# A nanobody against a DUF3892 domain, swap by swap

The surface this nanobody covers is a run of strand and loop from Y61 to K73 of the target, a DUF3892 domain-containing protein from Acetobacteraceae, plus nearby patches around W5 and D33. It is rich in acidic side chains. Every structure and binding outcome here is computed, and none has been measured.

Target sequence: MSEKWAKYIIVAVRYNSSDKHIHSVKRCEDLGDKLGDSEVRTKNAIVNAIENKNLTYATAYQDESGEWVEGAKVSVVVVNGKKYLRTDSNKKEEDNLGNLPEF

Starting nanobody: QVQLQESGGGLVQSGGSLRLSCAASRNLRAFRAIGWYRQAPGNQRELVASISGFDNTNYVDSVKGRFTISRDIAENTVYLQMNSLNPEDTAVYYCKGTTLLSDGATDYWGKGTQVTVSS

In silico complex, binder last:
């Protein structure tokens, strides 16, 4: 069985229309030999999963042949008392999961 | 189509070092894992070392501390640095890569490269 990138893989993102913070994401369980069906989850559900349930998240995208390509690990960053989802080491007051498709 | 090409094998004396290379025809980030397997005469092919997403590595106990797997994304190449070689490391070494399509995983194998460690 292939190694997993994380427990869950974020494959799409929906932003709030006004401030470009994440409203929700599509995630799939990483089953190793495939990704499970996508599910919509709010930003707060993802933050809770990472912080309180010790569940790991990463991003992935499909290339032009449809094969899944490793993205980046997702972490929760706290800036000025607010929590953000990020895939980089920057501590900006914004969410950033890279260049994922929007839904 | 994915192609994997091994190189770097050869004859080396016990205690010596070799570095194997596995050149991939595709972006290494498209592989869930790339690893090295070896097969000595009369034995089954066995895992030696693998590297998966985010540079997570795994080694069989007999090579820990002596072998190091790494990848160079820019060169689409996975390396196996083999130090402190002994005759029991003699085998054909194969590169294996696994990709993930929406309906399942696919394995690809290289043709192998011979490593011979003389006493």
């Amino acid at each position: 069985m292939s190694e997993k990138w994380a427990k869950y893989i974020i494959v799409a993102v929906r932003y709030n229309s006004s401030d470009k913070h994440i409203h929700s994401v599509k995630r799939c369980e990483d089953l190793g030999d495939k990704l499970g069906d996508s599910e919509v989850r709010t930003k707060n559900a993802i933050v809770n999963a990472i912080e309180n349930k010790n569940l790991t998240y990463a991003t992935a995208y499909q290339d032009e042949s449809g094969e899944w390509v490793e993205g980046a690990k997702v972490s929760v960053v706290v800036v000025n008392g607010k929590k953000y989802l990020r895939t980089d080491s920057n501590k900006k007051e914004e969410d950033n999961l890279g260049n994922l498709p929007e839904f | 189509q994915v192609q994997l090409q091994e190189s770097g094998g050869g004859l080396v004396q016990s205690g010596g070092s070799l570095r194997l290379s596995c050149a991939a025809s595709r972006n290494l980030r498209a592989f869930r894992a790339i690893g090295w397997y070896r097969q000595a005469p009369g034995n089954q092919r066995e895992l030696v070392a693998s590297i998966s997403g985010f540079d997570n590595t795994n080694y069989v106990d007999s090579v820990k501390g002596r072998f190091t797997i790494s990848r160079d994304i820019a060169e689409n190449t996975v390396y196996l640095q083999m130090n402190s070689l002994n005759p029991e490391d003699t085998a054909v070494y194969y590169c294996k890569g696994t990709t993930l399509l929406s309906d399942g995983a696919t394995d690809y194998w290289g043709k192998g490269t011979q490593v011979t460690v003389s006493s």

Positions count straight along each chain, without an antibody numbering scheme. Swaps are always in the binder, and each candidate is built on and compared with the incumbent, the best design so far.

## The loops around target W5 and E67

Are F to V at position 31 and L to H at position 101 neutral for binding? F31 in CDR1 grazes target W5, while L101 in CDR3 rests against target G66 and E67. Yes, the prediction is about level, so the incumbent stays. V31 makes no lasting contact and H101 still meets E67, suggesting neither original side chain is essential.

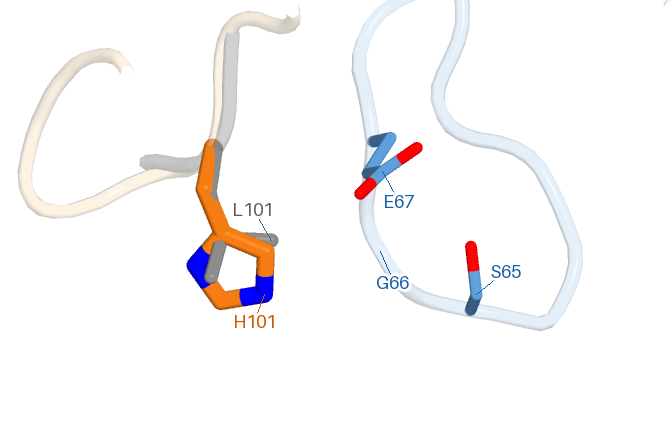
L to H at position 101 beside target S65, G66 and E67, with the old side chain gray, the new one orange and the target blue. Each close-up shows one of several predicted models, with close polar atoms joined by dashes; the text counts only contacts that most of the models share.

Does a candidate with G to R at position 53 and L to W at position 101 retain less affinity? G53 in CDR2 brushes target W5 and E70, and L101 lies against G66 and E67. Yes, far less is predicted, and no reliable complex emerges. Either bulky newcomer could crowd the interface.

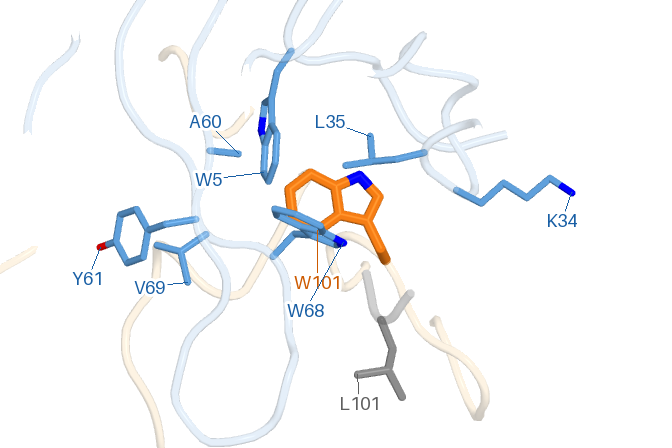
L to W at position 101, overlaid on the incumbent's pose near target L35, Y61 and W68.

How about G to L at position 53 with L to E at position 101, replacing the same neighbors of target W5 and E67: better, worse or equivalent? Far worse in the model, with no convincing placement. Position 53 may lack room for a side chain, though an acid beside target E67 could also be responsible.

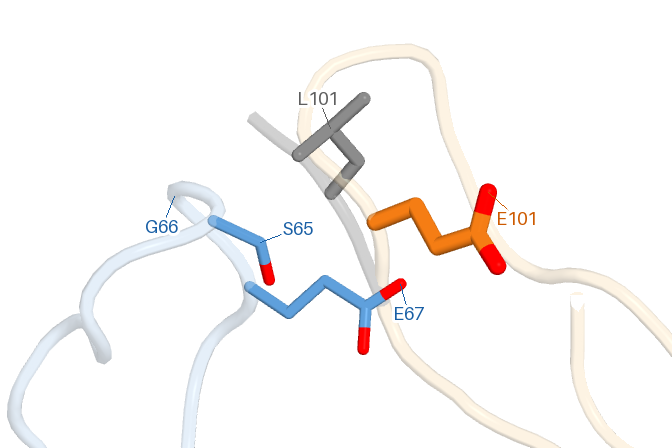
L to E at position 101, near target S65, G66 and E67.

Is it neutral to swap R to Q at position 32 and S to R at position 102? R32 leans on target W5, forms a salt bridge with D30 and hydrogen-bonds to the G32 backbone, while S102 skims target Q62, G66 and W68. No, it is predicted to be very detrimental, leaving the pose uncertain. Glutamine cannot supply that salt bridge, though R102 may contribute too.

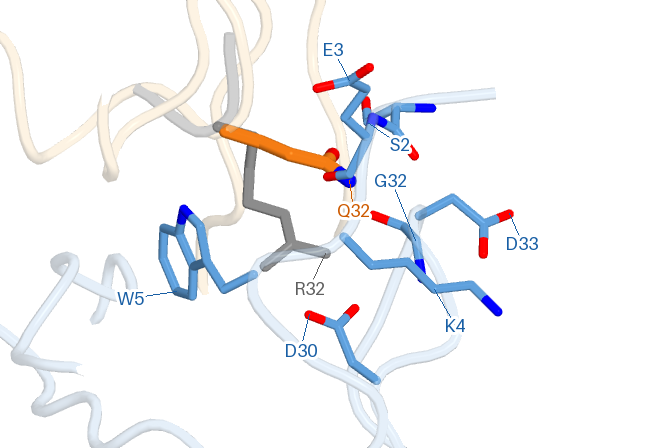
R to Q at position 32, overlaid on the incumbent's pose near target W5, D30 and G32.

Do R to K at position 29 and R to P at position 32 cost affinity? R29 holds target E70 through packing, a salt bridge and a backbone hydrogen bond, and R32 reaches target W5, D30 and G32. Yes, the expected loss is large, with no trustworthy pose. Lysine keeps its predecessor's charge, so proline, which removes a charge and constrains the backbone, is the likelier culprit.

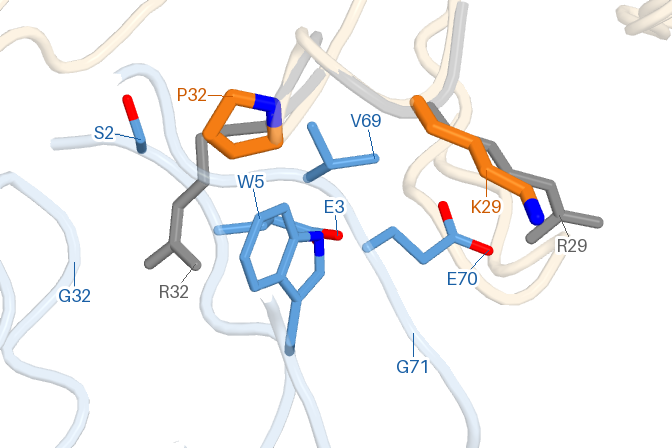
R to P at position 32 and R to K at position 29, overlaid on the incumbent's pose near target W5, G32 and E70.

Take R to L at position 29, the partner of target E70, with S to D at position 102, loosely beside target Q62 and W68: better, worse or equivalent? Better by prediction, and this becomes the incumbent. L29 gives up the salt bridge but keeps the packing and backbone bond, while D102 hydrogen-bonds to Q62 and W68. Those new bonds may explain the gain, though neither swap is tested alone.

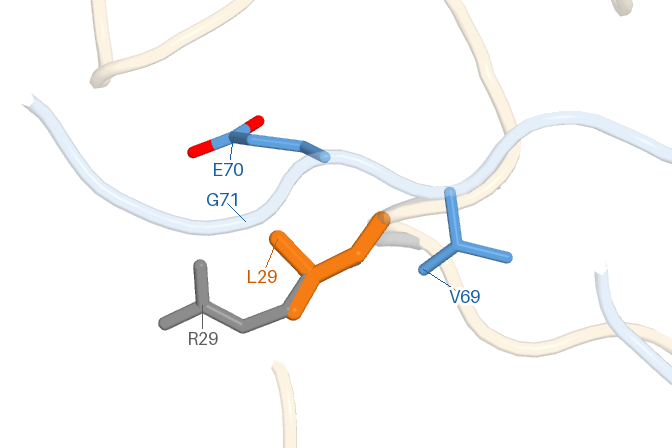
R to L at position 29, beside target V69, E70 and G71.

## The target's D33 loop and W5–K73 patch

Are A to V at position 33 and A to L at position 105 neutral? Binder A33 has no consistent partner, whereas A105 sits against target D33 and shares a backbone hydrogen bond with it. No, they are predicted to help, and both are carried forward. L105 loses that bond but spans target S2 and D33, V33 stays unengaged, and binder L100 slips off target K34. The leucine's extra surface may outweigh the losses.

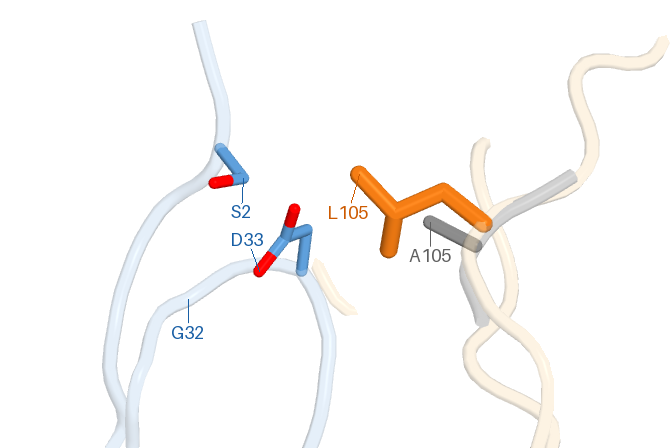
A to L at position 105, near target S2, G32 and D33.

Does affinity fall with F to D at position 54 and L to I at position 101? F54 nestles among target W5, A58 and E70 through K73, its backbone bonding to E70, while L101 covers target G66 and E67. Yes, the computed drop is large. I101 keeps its contacts, but D54 trades the ring's packing for a salt bridge to K73 and a like charge near E70. Binder R71 also loses its salt bridge to E70. The missing ring and the repulsion probably both hurt.

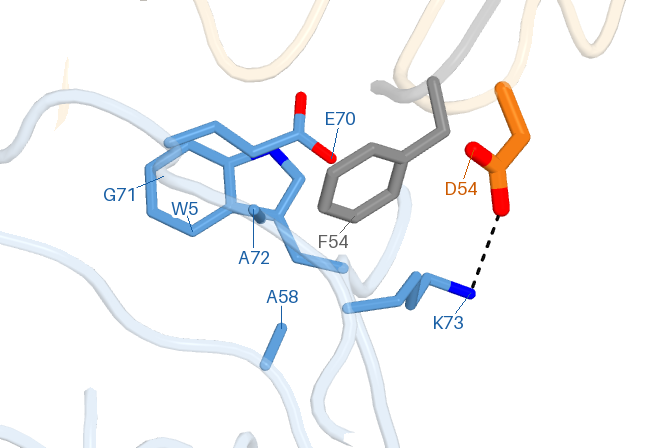
F to D at position 54, among target W5, A58, E70 and K73.

Consider N to M at position 27, which grazes target Y61 and V69, with F to K at position 54, the ring beside target W5: better, worse or equivalent? Far worse in the prediction, with no dependable pose. Positive charge seems no substitute for the ring either, though M27 may play a part.

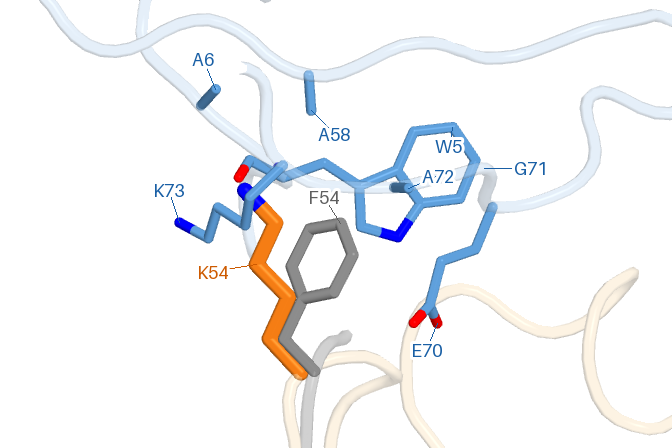
F to K at position 54, overlaid on the incumbent's pose near target W5, E70 and K73.

Is G to N at position 104 with L to M at position 105 neutral? G104 only brushes target D33, and L105 contacts target S2 and D33. No, it is modelled as detrimental. N104 finds no partner, M105 keeps only D33, and the binder's L100 and D102 lose target L35 and Q62, respectively. Despite new contacts with target E3 and K34, CDR3 may sit less comfortably.

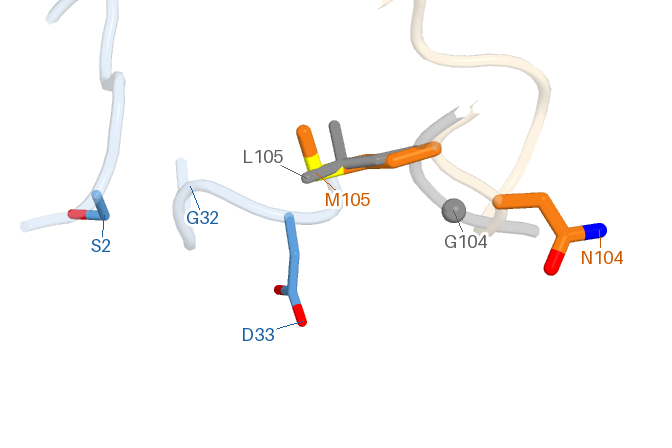
L to M at position 105 and G to N at position 104, near target S2, G32 and D33.

Does the candidate retain less affinity with F to G at position 54 and L to G at position 101, which remove the side chains against target W5 and E67? Yes, much less is expected. Both glycines make only glancing contact, and binder L29 and R71 lose their side-chain hold on target E70. That also happened with D54, suggesting the ring helps seat its neighbors.

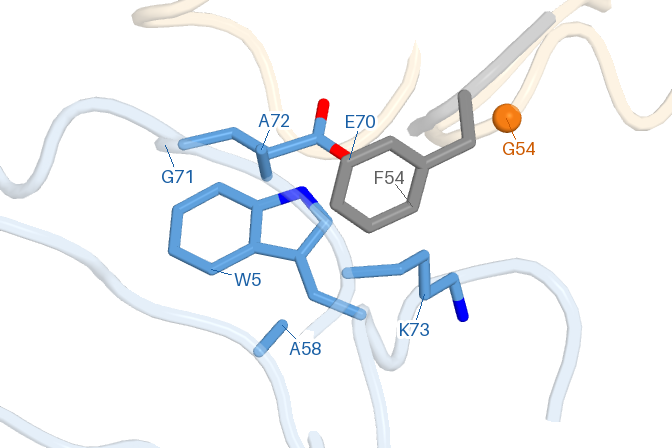
F to G at position 54, among target W5, A58, E70 and K73.

What of N to R at position 27 and G to R at position 53, lightly touching target Y61 and V69, and W5 and E70, respectively: better, worse or equivalent? Far worse, the model says, and it cannot settle on a pose. Every candidate replacing G53 has fared this way, which points to tight space or a need for glycine's flexibility.

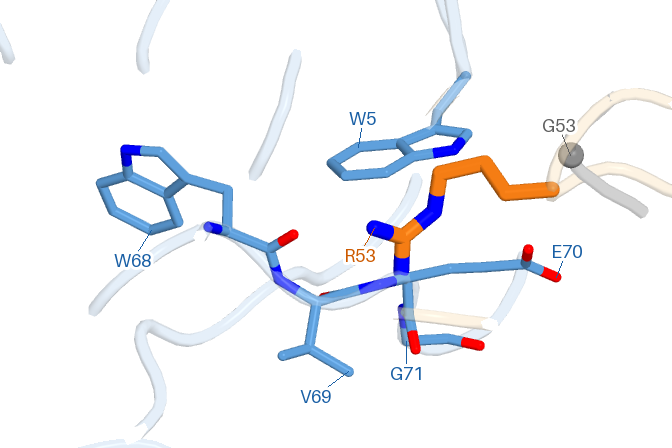
G to R at position 53, overlaid on the incumbent's pose near target W5, W68 and E70.

## The target's N-terminus and E67–E70 strand

Are S to D at position 52 and L to V at position 105 neutral? S52 lies against target E3, and L105 against target S2 and D33. No, they are predicted to be strongly detrimental, with no credible complex. Aspartate plausibly repels E3, and the shorter valine may also lose reach.

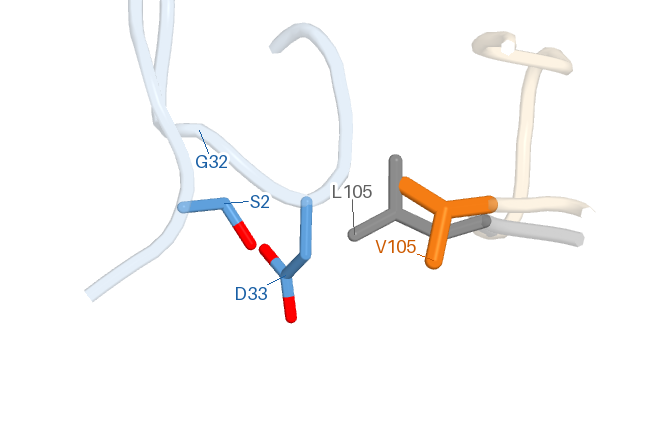
L to V at position 105, near target S2, G32 and D33.

Is affinity lower with N to R at position 56 and L to T at position 101? N56 has no regular partner, and L101 rests on target G66 and E67. No, predicted affinity rises, making this the incumbent. R56 forms a salt bridge with target E3 and hydrogen-bonds to the K4 backbone, while T101 preserves the leucine's contacts. Binder V33 now meets E3, and L100 regains target K34. The arginine looks the likelier contributor, although the swaps arrive together.

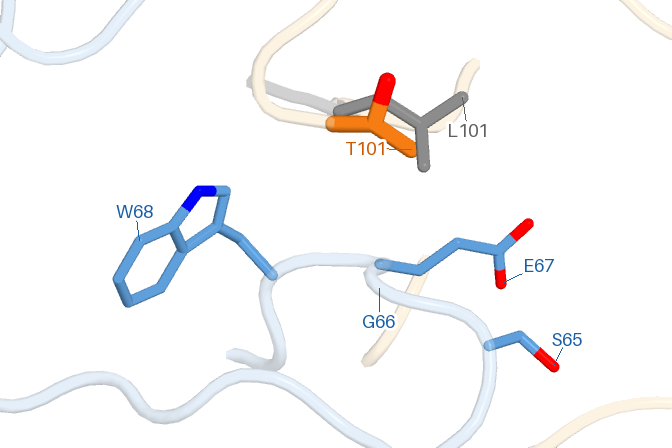
L to T at position 101, beside target G66, E67 and W68.

Weigh S to A at position 52, which by now hydrogen-bonds to target E3, with N to D at position 58, which has no stable contact: better, worse or equivalent? Equivalent by prediction, so the incumbent stands. A52 merely grazes target S2, D58 stays unengaged, and binder R56 loses its salt bridge to E3. The contacts do not explain why this costs so little.

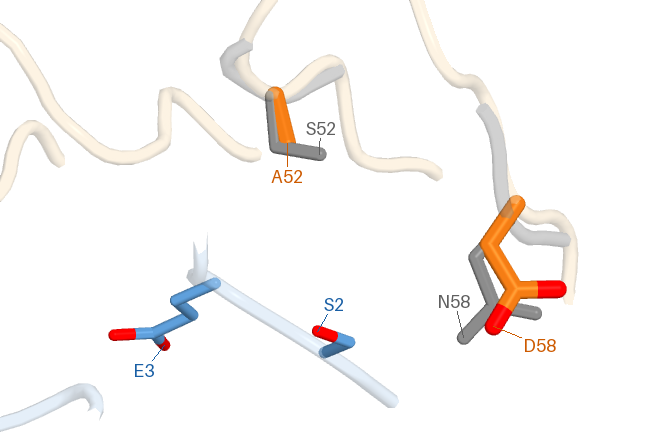
S to A at position 52 and N to D at position 58, with target S2 and E3.

Is L to V at position 29 with R to W at position 32 neutral? L29 holds target E70, while R32 engages target W5, D30 and the backbones of E3 and G32. No, the computed penalty is large and the pose unresolved. Tryptophan, like glutamine and proline, cannot replace the arginine's charge, although V29 is not cleared of blame.

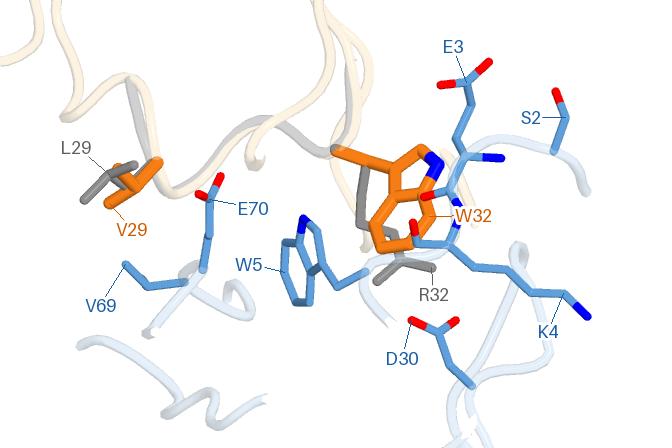
R to W at position 32 and L to V at position 29, overlaid on the incumbent's pose near target W5, D30 and E70.

Do R to K at position 26 and L to F at position 29 reduce affinity? R26 forms a salt bridge with target E67, and L29 lies along target E70. No, predicted affinity is about the same, and the incumbent remains. K26 pairs with both target D63 and E67, F29 keeps the packing and backbone bond, and binder F54 loses touch with target G71. Both swaps seem to preserve their predecessors' roles.

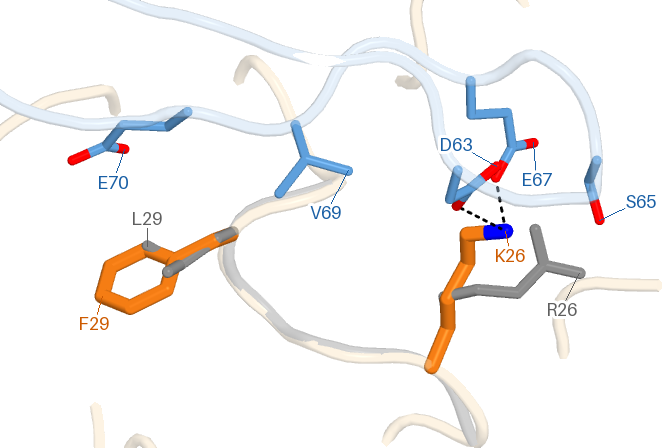
L to F at position 29 and R to K at position 26, near target D63, E67 and E70.

## What this target wants

The best design, predicted with a confident interface to bind far better than the start, carries L29, V33, R56, T101, D102 and L105.

Final nanobody: QVQLQESGGGLVQSGGSLRLSCAASRNLLAFRVIGWYRQAPGNQRELVASISGFDRTNYVDSVKGRFTISRDIAENTVYLQMNSLNPEDTAVYYCKGTTLTDDGLTDYWGKGTQVTVSS

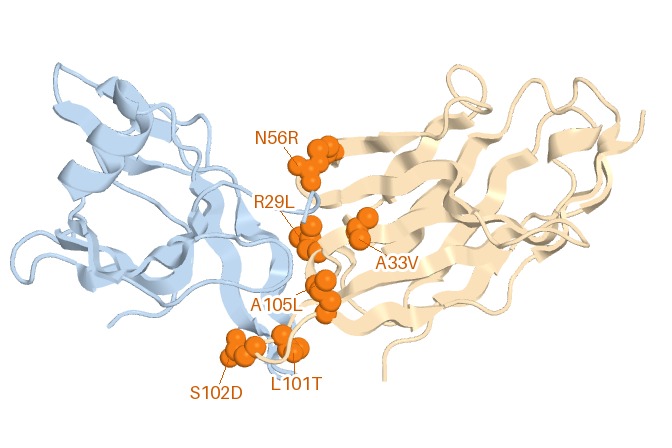
The whole final complex, with the target pale blue, the binder pale orange and side chains that differ from the start as orange spheres.

The predictions favor a binder core of an aromatic ring at position 54 against target W5, glycine at 53, and arginine at 32 for target D30. Every candidate altering one of these fares far worse, though always alongside another swap. Backbone hydrogen bonds from binder positions 29 and 100 to target E70 and W68 secure the strand, with L100 also covering the target's D33–L35 loop.

Around that core, they favor positive side chains at 26, 56 and 71 for target E67, E3 and E70, a hydrogen-bond acceptor such as aspartate at 102, and leucine at 105. There is latitude at 29, where leucine or phenylalanine serves, and at 101, where threonine, leucine or histidine fits.

They argue against adding a side chain at 53, replacing the ring at 54 with a charge or glycine, and removing the charge at 32. Acids that face the target's own, as at 52 and 54, also look best avoided.